Client: The target is a DUF3906 domain-containing protein from Bacillales.

Target sequence: MNLYRFEVTIGSEVAHVIVAAENDEAAFRQVDIEIETHFLKLPVVNDVVLYERKIIRKGAGFVISRNETII

Starting antibody Fv: VH: EVQLVESGGGLVKPGGSLKLSCAASGFTFSDYYMSWVRQSPEKRLEWVAEVNSKGNRIYYPDTLTGRFTISRDNAKNTLYLEMTSLRSEDTAMYYCASSVDNNDYWGQGTLVTVSA VL: DIVMTQSPSSLAVSVGEKVTMSCRSSQSRPQFPGWEPPLAWFQQKPGQSPKMLIYWVSTRASGVPDRFTGSGSGTDFTLTISSVQAEDLAVYYCKQGAIKPTFGGGTKLEIK

The two are predicted to dock like this:
């Protein structure tokens, strides 16, 4: 099981979409599903870009800094 | 086994048109994103087009300026690339590709030559 | 808009030698510490289509020998061949992204 972070451009806004999937192919399908189910109206999607992945293991976690600065 | 077979390449004059096909087998075609990638005579690789599994989201690089159209027929397991207003810089080997089971599969390619 | 730069453009080594080649991206993809970018390495032998060796920086594709190792983070990535074999004669490409990918210019590996 992995977490995948996509950036989805809808009009002038960028949404960050995190999906859980067993592999990359499932993640591509899941990001489409999440866009369709999250918004009250089906949005016009201009762009979908895969940025990063994290492998999830039992008892694992990760820290998200509130600055979110890449050093 | 996963197979991708491109066809429709050939020699064409500048300003001409071609439609490429990619026949897919060995996987559930309708579950996967499909793409076209080309390789120039100088061996540079360039992504050309991409379509999601349903065929309702399509992506092109800005540099191609609307001359290429990707489409898919999930009932026939076939990917297409329609190319118009062809230029000499479009001369390349054209591959169809997909990521299947954590692997990238590429066909053998179909050669497009644009020459006067 | 991400540019991938590979170096060297070519190199020649003897069988059994270690080879290292680099790939640099114009910007870092990961926003979260410890998350991997979608960085892959491909091998293209003469007369063949490209074949994926490494994906997600360091994960070997199925059937790829142990001598191929990917590493790196941020904007700097490396493919290492620990003991080059004659069949490793190829051009090696890095690629970022799985949707709307960008390729590096390639590194040509020759066997002396």
């Amino acid at each position: 099981m992995n977490l995948y972070r996509f950036e989805v451009t809808i009009g002038s806004e960028v949404a960050h979409v995190i999906v859980a999937a067993e592999n990359d192919e499932a993640a591509f399908r899941q990001v489409d599903i999440e866009i369709e189910t999250h918004f009250l109206k089906l949005p016009v999607v201009n762009d979908v870009v895969l940025y990063e992945r994290k492998i999830i293991r039992k008892g694992a976690g990760f820290v998200i800094s509130r600055n979110e600065t890449i050093i | 086994e996963v197979q991708l077979v491109e066809s429709g390449g050939g020699l064409v004059k500048p300003g001409g048109s071609l439609k490429l096909s990619c026949a897919a087998s060995g996987f559930t075609f309708s579950d996967y994103y499909m793409s076209w990638v080309r390789q120039s005579p100088e061996k540079r690789l360039e992504w050309v087009a991409e379509v999601n599994s349903k065929g309702n989201r399509i992506y092109y690089p800005d540099t191609l300026t609307g001359r290429f159209t990707i489409s898919r027929d999930n009932a026939k397991n076939t990917l297409y690339l329609e190319m118009t207003s062809l230029r000499s810089e479009d001369t390349a080997m054209y591959y169809c590709a997909s990521s299947v089971d954590n692997n990238d599969y590429w066909g053998q390619g179909t050669l497009v030559t644009v020459s006067a | 808009d991400i540019v991938m730069t590979q170096s060297p453009s070519s190199l020649a080594v003897s069988v059994g030698e270690k080879v290292t080649m680099s790939c640099r991206s114009s910007q870092s993809r990961p926003q979260f510490p410890g998350w991997e970018p979608p960085l892959a390495w491909f091998q293209q032998k003469p007369g063949q289509s490209p074949k994926m060796l490494i994906y997600w920086v360091s994960t070997r594709a199925s059937g790829v020998p142990d001598r191929f190792t990917g590493s790196g983070s941020g904007t700097d990535f490396t493919l290492t061949i620990s003991s080059v074999q004659a069949e490793d004669l190829a051009v090696y490409y890095c690629k970022q992204g799985a949707i709307k990918p960008t390729f590096g210019g390639g590194t040509k590996l020759e066997i002396k």

Consultant: Every structure and binding outcome here comes from computational prediction, and none has been measured.

Client: Numbering each chain sequentially, what happens with VH Y32N plus VH N52P?

Consultant: The pair is predicted to be harmless, with no gain, so the starting design remains the template. In CDR-H1, VH Tyr32 rests against target Glu25, which the smaller asparagine hardly reaches. In CDR-H2, proline cannot replace the hydrogen bond from VH Asn52 to target Asp32, and VH Tyr33 loses its bond to that residue too. New contacts, including a hydrogen bond from VH Ser99 to target Glu25, may compensate.

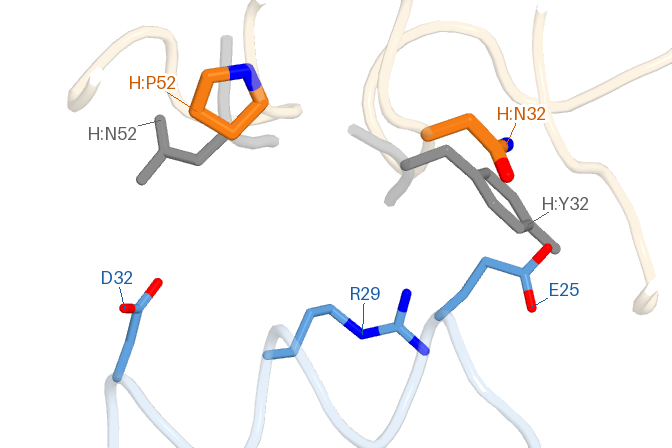
VH Y32N and N52P near target Glu25, Arg29 and Asp32, with old side chains gray, new ones orange and target residues blue. The close-ups each come from a single predicted structure, whose polar contacts are dashed; some don't hold up in repeat predictions, and the text doesn't count them.

Client: What about VL W35Y?

Consultant: It is predicted to weaken binding severely and is dropped. VL Trp35, in CDR-L1, lies against target Leu3, Glu52, Arg53, Lys54 and Phe62. With tyrosine, no reliable binding arrangement emerges. A single ring with a polar hydroxyl probably cannot cover the surface that tryptophan's broad double ring does.

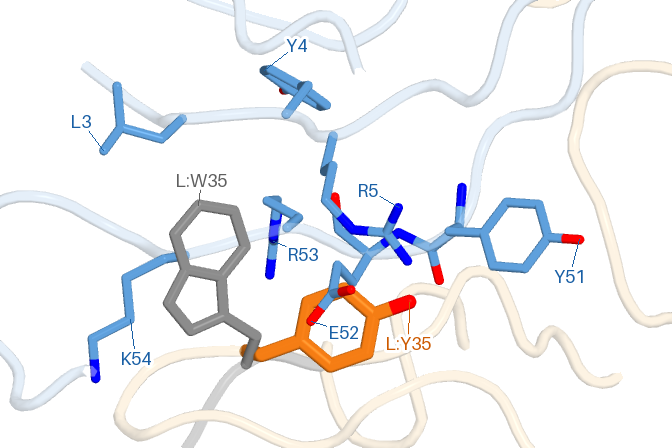
VL W35Y laid onto the template's pose, with target Leu3, Tyr4, Arg5 and Tyr51 through Lys54.

Client: And VL S28T, in the same loop?

Consultant: Predicted affinity is essentially unchanged, and the template stays. Neither serine nor threonine keeps a lasting contact with the target, so the extra methyl group apparently has little to act on.

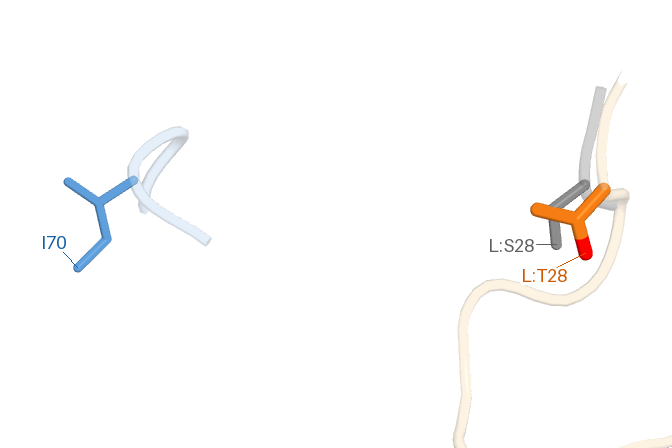
VL S28T with target Ile70.

Client: How does VH R57E fare together with VL E36T?

Consultant: This candidate is predicted to bind far more weakly and is set aside. In the template, VH Arg57 of CDR-H2 forms a salt bridge with target Asp32 and leans on target Ile35 and Val45. VL Glu36 of CDR-L1 holds target Arg53 through both a salt bridge and a hydrogen bond between backbones. The candidate has no dependable pose. It removes both charge pairs and could put an acid beside target Asp32, but either change might be responsible.

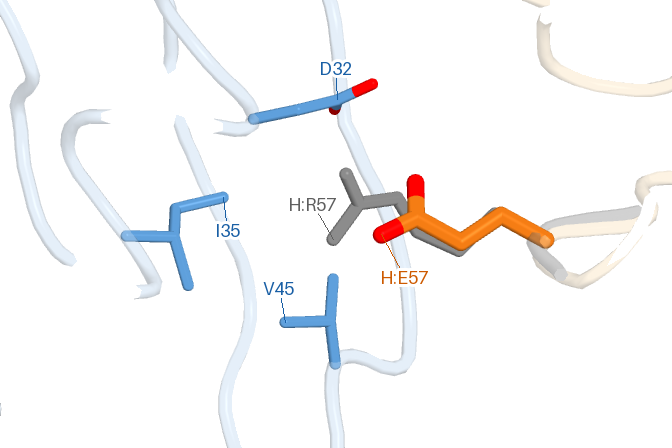
VH R57E laid onto the template's pose, with target Asp32, Ile35 and Val45.

Client: Suppose we combine VL W35F and VL E36Q?

Consultant: Predicted affinity decreases sharply, so neither is kept. Again the placement on the target is uncertain. Phenylalanine offers less surface than VL Trp35, and neutral glutamine cannot form the salt bridge to target Arg53. Given the tyrosine result, losing tryptophan may be enough, though this pair cannot settle that.

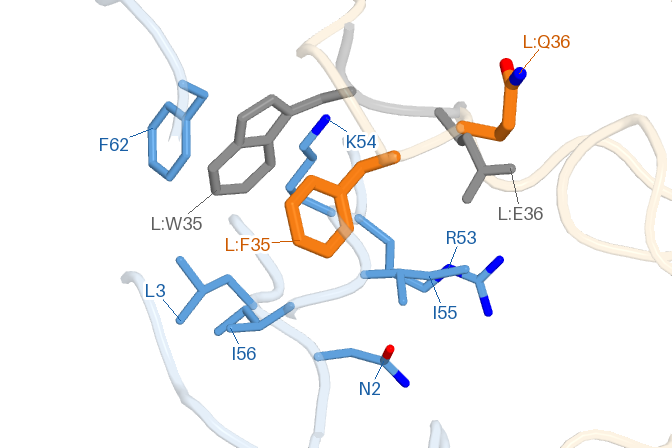
VL W35F and E36Q laid onto the template's pose, with target Asn2, Leu3, Arg53 through Ile56 and Phe62.

Client: What does VH R57L do?

Consultant: It is predicted to strengthen binding, and this candidate becomes the template. Leucine gives up arginine's salt bridge to target Asp32 and settles against target Val45, Asn46 and Val48. Nearby, VH Tyr59 gains a hydrogen bond to the backbone of target Val48, while VL Phe32 and VL Trp35 extend their packing. Hydrogen bonds to target Arg29 and Asp32 disappear, which suggests that a nonpolar fit against the valines is worth more than those polar links.

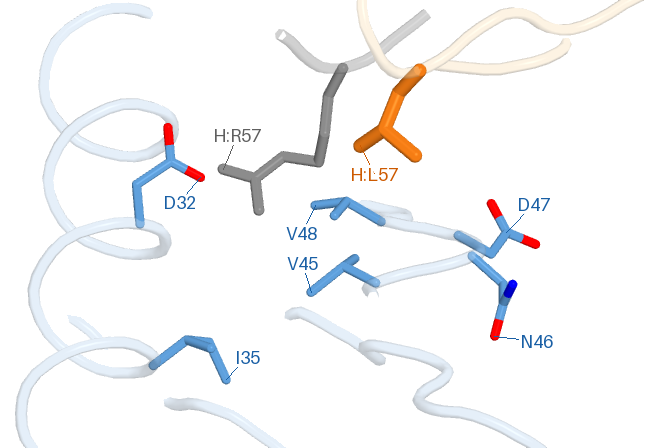
VH R57L with target Asp32, Ile35 and Val45 through Val48.

Client: How about VH S99N, in CDR-H3?

Consultant: The change is predicted to be harmless but brings no benefit, so it is left out. Serine only grazes target Glu25, and asparagine, another small polar residue, does the same.

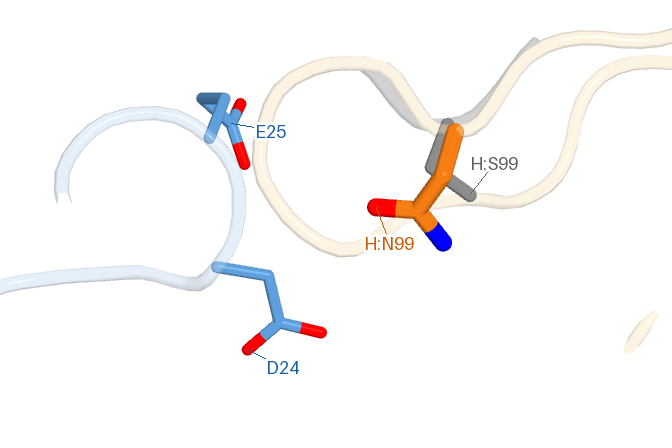
VH S99N with target Asp24 and Glu25.

Client: What comes of VL A98I?

Consultant: This candidate is predicted to bind more tightly and takes over as the template. In CDR-L3, VL Ala98 has by now only a glancing contact with target Leu50. The larger isoleucine reaches target Phe28, as does VH Val100, and VL Gly34 gains a backbone hydrogen bond to target Lys54. Fuller hydrophobic cover of the phenylalanine ring is a plausible reason for the gain.

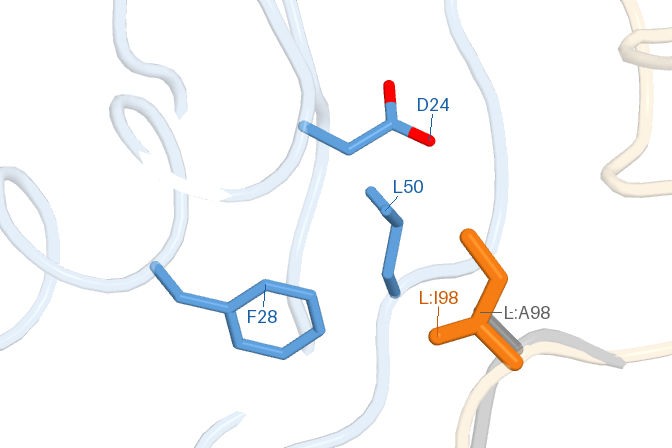
VL A98I with target Asp24, Phe28 and Leu50.

Client: And VH Y59H?

Consultant: Predicted affinity holds steady, and the template keeps its tyrosine. In CDR-H2, VH Tyr59 lies against target Asp47 and hydrogen-bonds to both it and the backbone of target Val48. The shorter histidine retains only the bond to target Asp47, while VH Leu57 trades target Val45 for Asp47. The extra tyrosine contacts seem dispensable here.

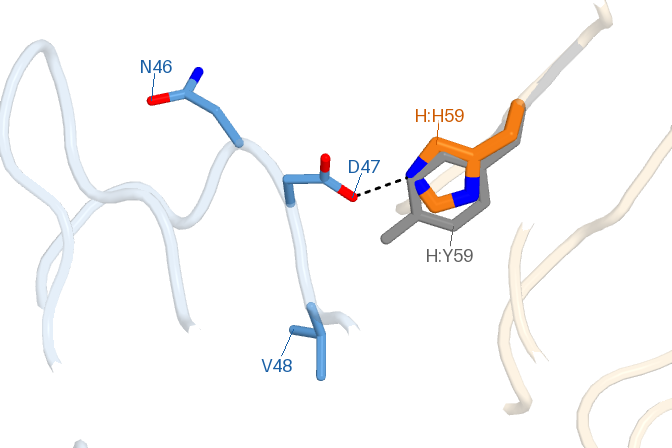
VH Y59H with target Asn46, Asp47 and Val48.

Client: What is the effect of VL I99A?

Consultant: It is predicted to diminish binding and is not adopted. VL Ile99, in CDR-L3, spans target Phe28 and Val49, whereas alanine touches only the valine. VH Tyr59 also loses its hydrogen bond to target Asp47. Although VL Ile98 picks up target Leu50, that seems too little to offset uncovering part of the phenylalanine ring.

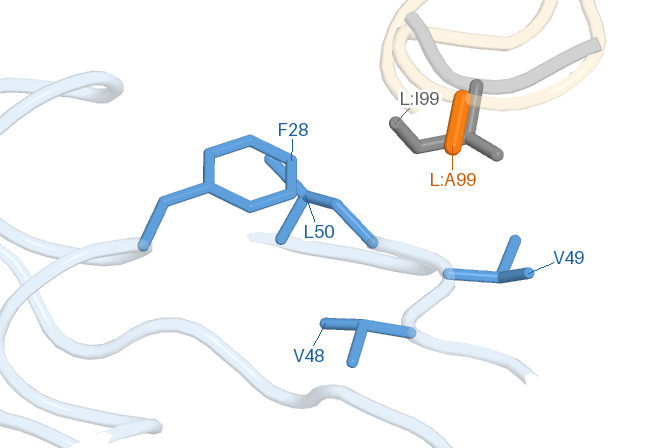
VL I99A with target Phe28, Val48, Val49 and Leu50.

Client: Does VH Y32H make a difference?

Consultant: It is predicted to be neutral, so the template stands. Histidine sits against target Glu25 much as tyrosine does. Elsewhere, VH Asp101 gains a backbone hydrogen bond to that glutamate and VH Val100 leaves target Phe28, perhaps an even exchange.

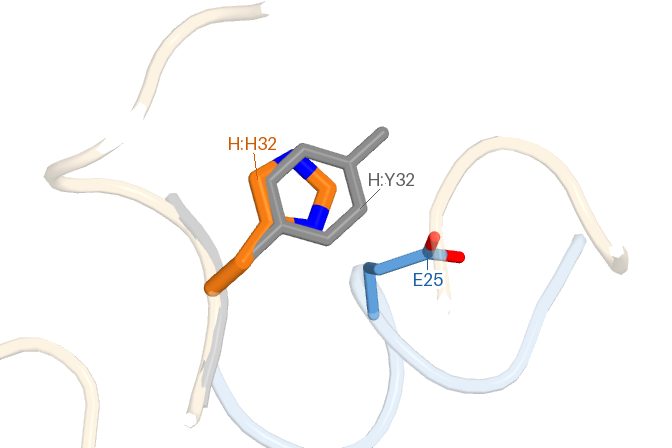
VH Y32H with target Glu25.

Client: What about VL I98P?

Consultant: The candidate is predicted to bind about as tightly as the template, which retains isoleucine. Proline's nonpolar ring keeps the contact with target Phe28 and adds target Leu50, while VL Arg29 loses a backbone hydrogen bond to target Arg5. The position appears to accept different hydrophobic shapes that reach the phenylalanine.

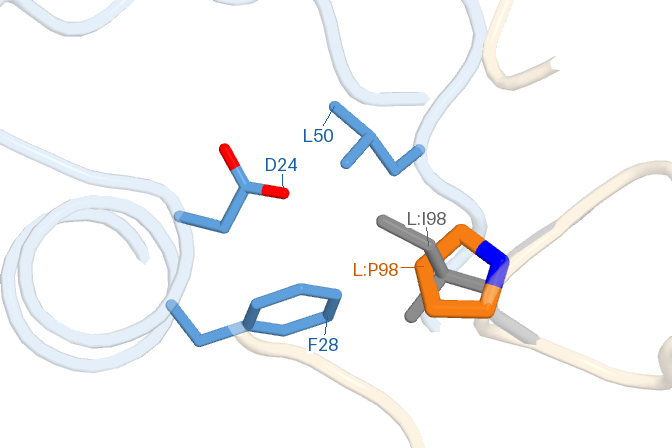
VL I98P with target Asp24, Phe28 and Leu50.

Client: How does VL F32Y turn out?

Consultant: It is predicted to be very harmful and is discarded. VL Phe32, in CDR-L1, nestles against target Arg5, Ile18 and Ile64, with a backbone hydrogen bond to target Glu52. Tyrosine loses all of these and merely rests against target Glu52, and VL Gly34 lets go of target Lys54. A new salt bridge from VH Lys54 to target Glu36 does not make up for it. The added hydroxyl probably finds no room or partner beside the isoleucines.

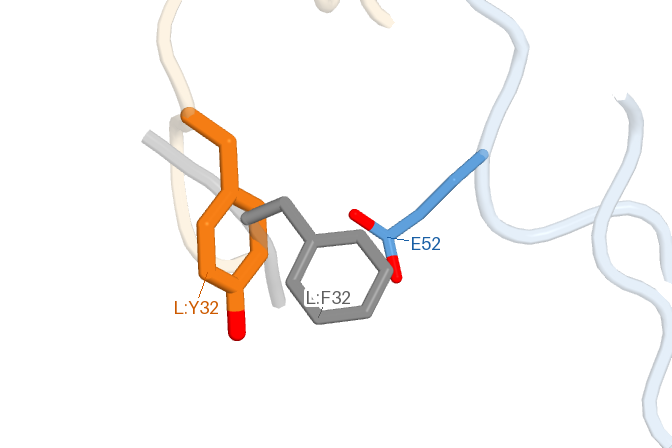
VL F32Y with target Glu52, the template laid onto the candidate's pose.

Client: What if VH Y33H is paired with VL P30V?

Consultant: Together they are predicted to boost binding, and both enter the template. In CDR-H1, histidine preserves the packing of VH Tyr33 on target Phe28 and adds two hydrogen bonds to target Glu25, one involving backbone. In CDR-L1, valine lies against target Glu52 just as proline does. VH Lys54 gains a salt bridge to target Asp32, while hydrogen bonds to target Asp47 and Lys54 go. Histidine's new bonds are a tempting explanation, but neither change appears alone, so the credit belongs to the pair.

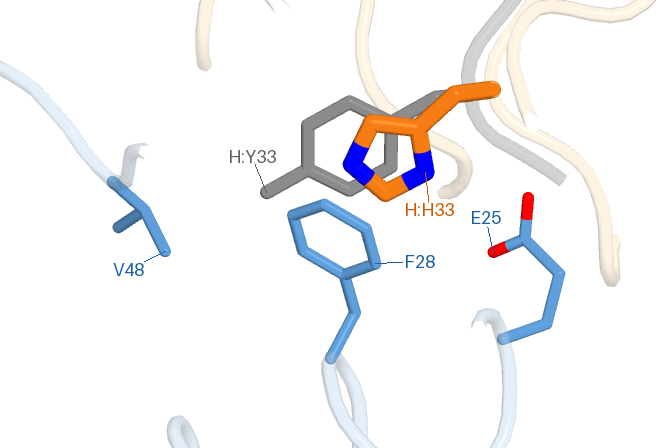
VH Y33H with target Glu25, Phe28 and Val48.

Client: And VL P38L with VL T59K?

Consultant: Predicted affinity decreases, so both are left behind. At the end of CDR-L1, VL Pro38 touches target Tyr51, whereas leucine touches target Leu50 instead. In CDR-L2, VL Thr59 hydrogen-bonds to target Arg53, which lysine scarcely meets, possibly because both are positive. VH Val100 also comes off target Phe28, although VL Trp35 gains packing. Either change could account for the loss.

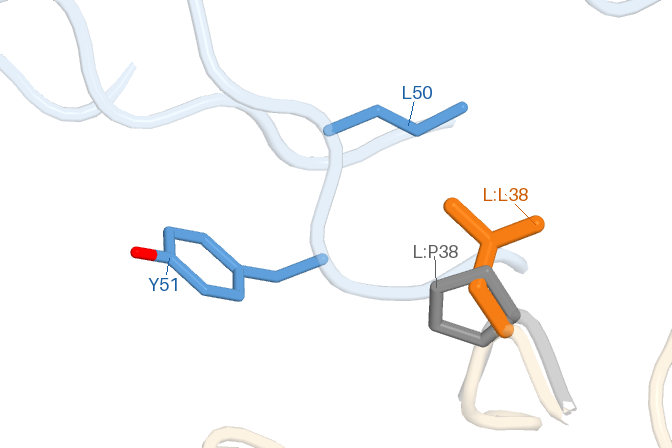
VL P38L with target Leu50 and Tyr51.

Client: What happens with VL E36K?

Consultant: It is predicted to diminish binding drastically, and the template keeps glutamate. No credible pose remains. Lysine puts a positive charge where VL Glu36 pairs with target Arg53, probably turning attraction into repulsion and unsettling the backbone hydrogen bond too. Losing this glutamate may also have contributed to the threonine and glutamine results.

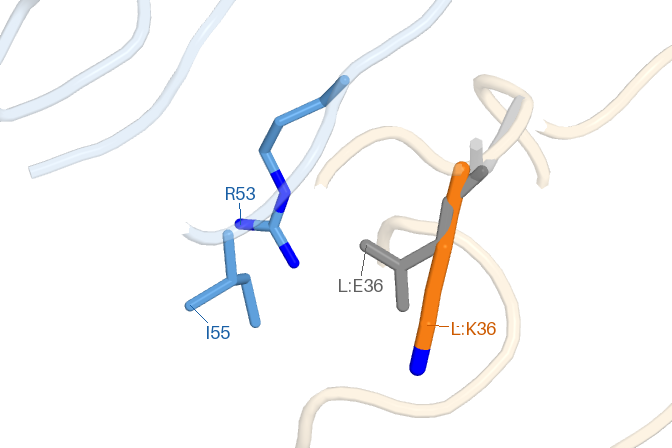
VL E36K laid onto the template's pose, with target Arg53 and Ile55.

Client: How about VH Y32L?

Consultant: It is predicted to be harmless, without displacing the template. Leucine takes over tyrosine's contact with target Glu25, and VH His33 now presses against that residue too. Along with the asparagine and histidine candidates, this suggests a tolerant position.

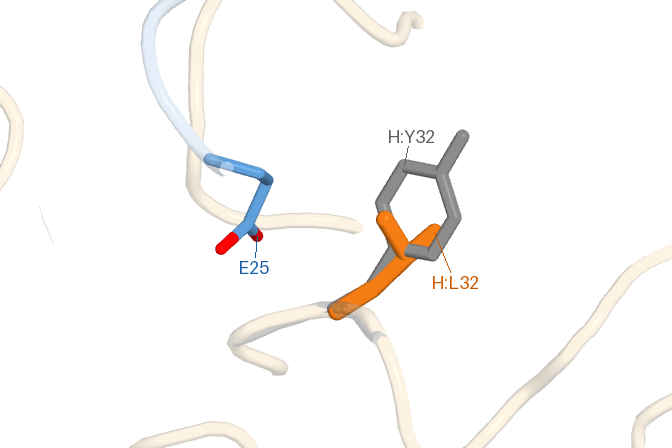
VH Y32L with target Glu25.

Client: And VL Y55D?

Consultant: Predicted affinity stays about level, so the template is unchanged. VL Tyr55, a framework residue, only brushes target Arg53. Aspartate lands near the like-charged target Asp24, which could be repulsive, and the contacts do not explain why no penalty appears.

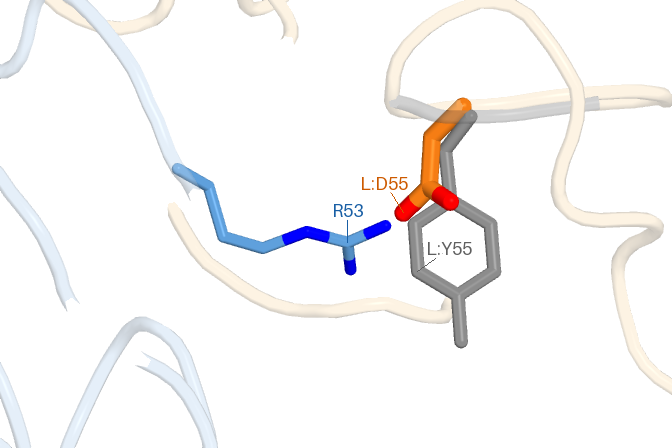
VL Y55D with target Arg53.

Client: Which design is best overall?

Consultant: It is the template carrying VH Y33H, VH R57L, VL P30V and VL A98I. It is predicted to bind much more tightly than the starting design, with a confidently modelled interface.

Its sequence: VH: EVQLVESGGGLVKPGGSLKLSCAASGFTFSDYHMSWVRQSPEKRLEWVAEVNSKGNLIYYPDTLTGRFTISRDNAKNTLYLEMTSLRSEDTAMYYCASSVDNNDYWGQGTLVTVSA VL: DIVMTQSPSSLAVSVGEKVTMSCRSSQSRVQFPGWEPPLAWFQQKPGQSPKMLIYWVSTRASGVPDRFTGSGSGTDFTLTISSVQAEDLAVYYCKQGIIKPTFGGGTKLEIK

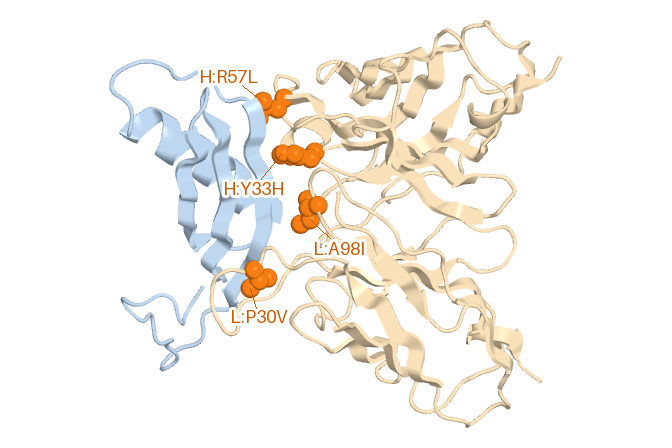
The whole final complex, with the target pale blue, the binder pale orange and side chains that differ from the start as orange spheres.

Client: What does this target want from a binder?

Consultant: The predictions favor preserving CDR-L1's hold on the target strand around Glu52 and Arg53. That means an unsubstituted phenyl ring at VL Phe32, a broad double ring at VL Trp35 and a negative charge at VL Glu36. VL Trp56 also contacts this region extensively, though no candidate tests it.

Elsewhere, they favor nonpolar side chains: leucine at VH 57 against target Val45 and Val48, and isoleucine or proline at VL 98 with isoleucine at VL 99 around target Phe28. Histidine at VH 33, bridging target Glu25 and Phe28, is favored in combination with VL Val30. VH 32, 59 and 99 and VL 28 and 55 tolerate the replacements tried.

The predictions argue against adding a hydroxyl at VL 32, shrinking VL Trp35 or VL Ile99, reversing the charge facing target Arg53, or combining VL P38L with VL T59K.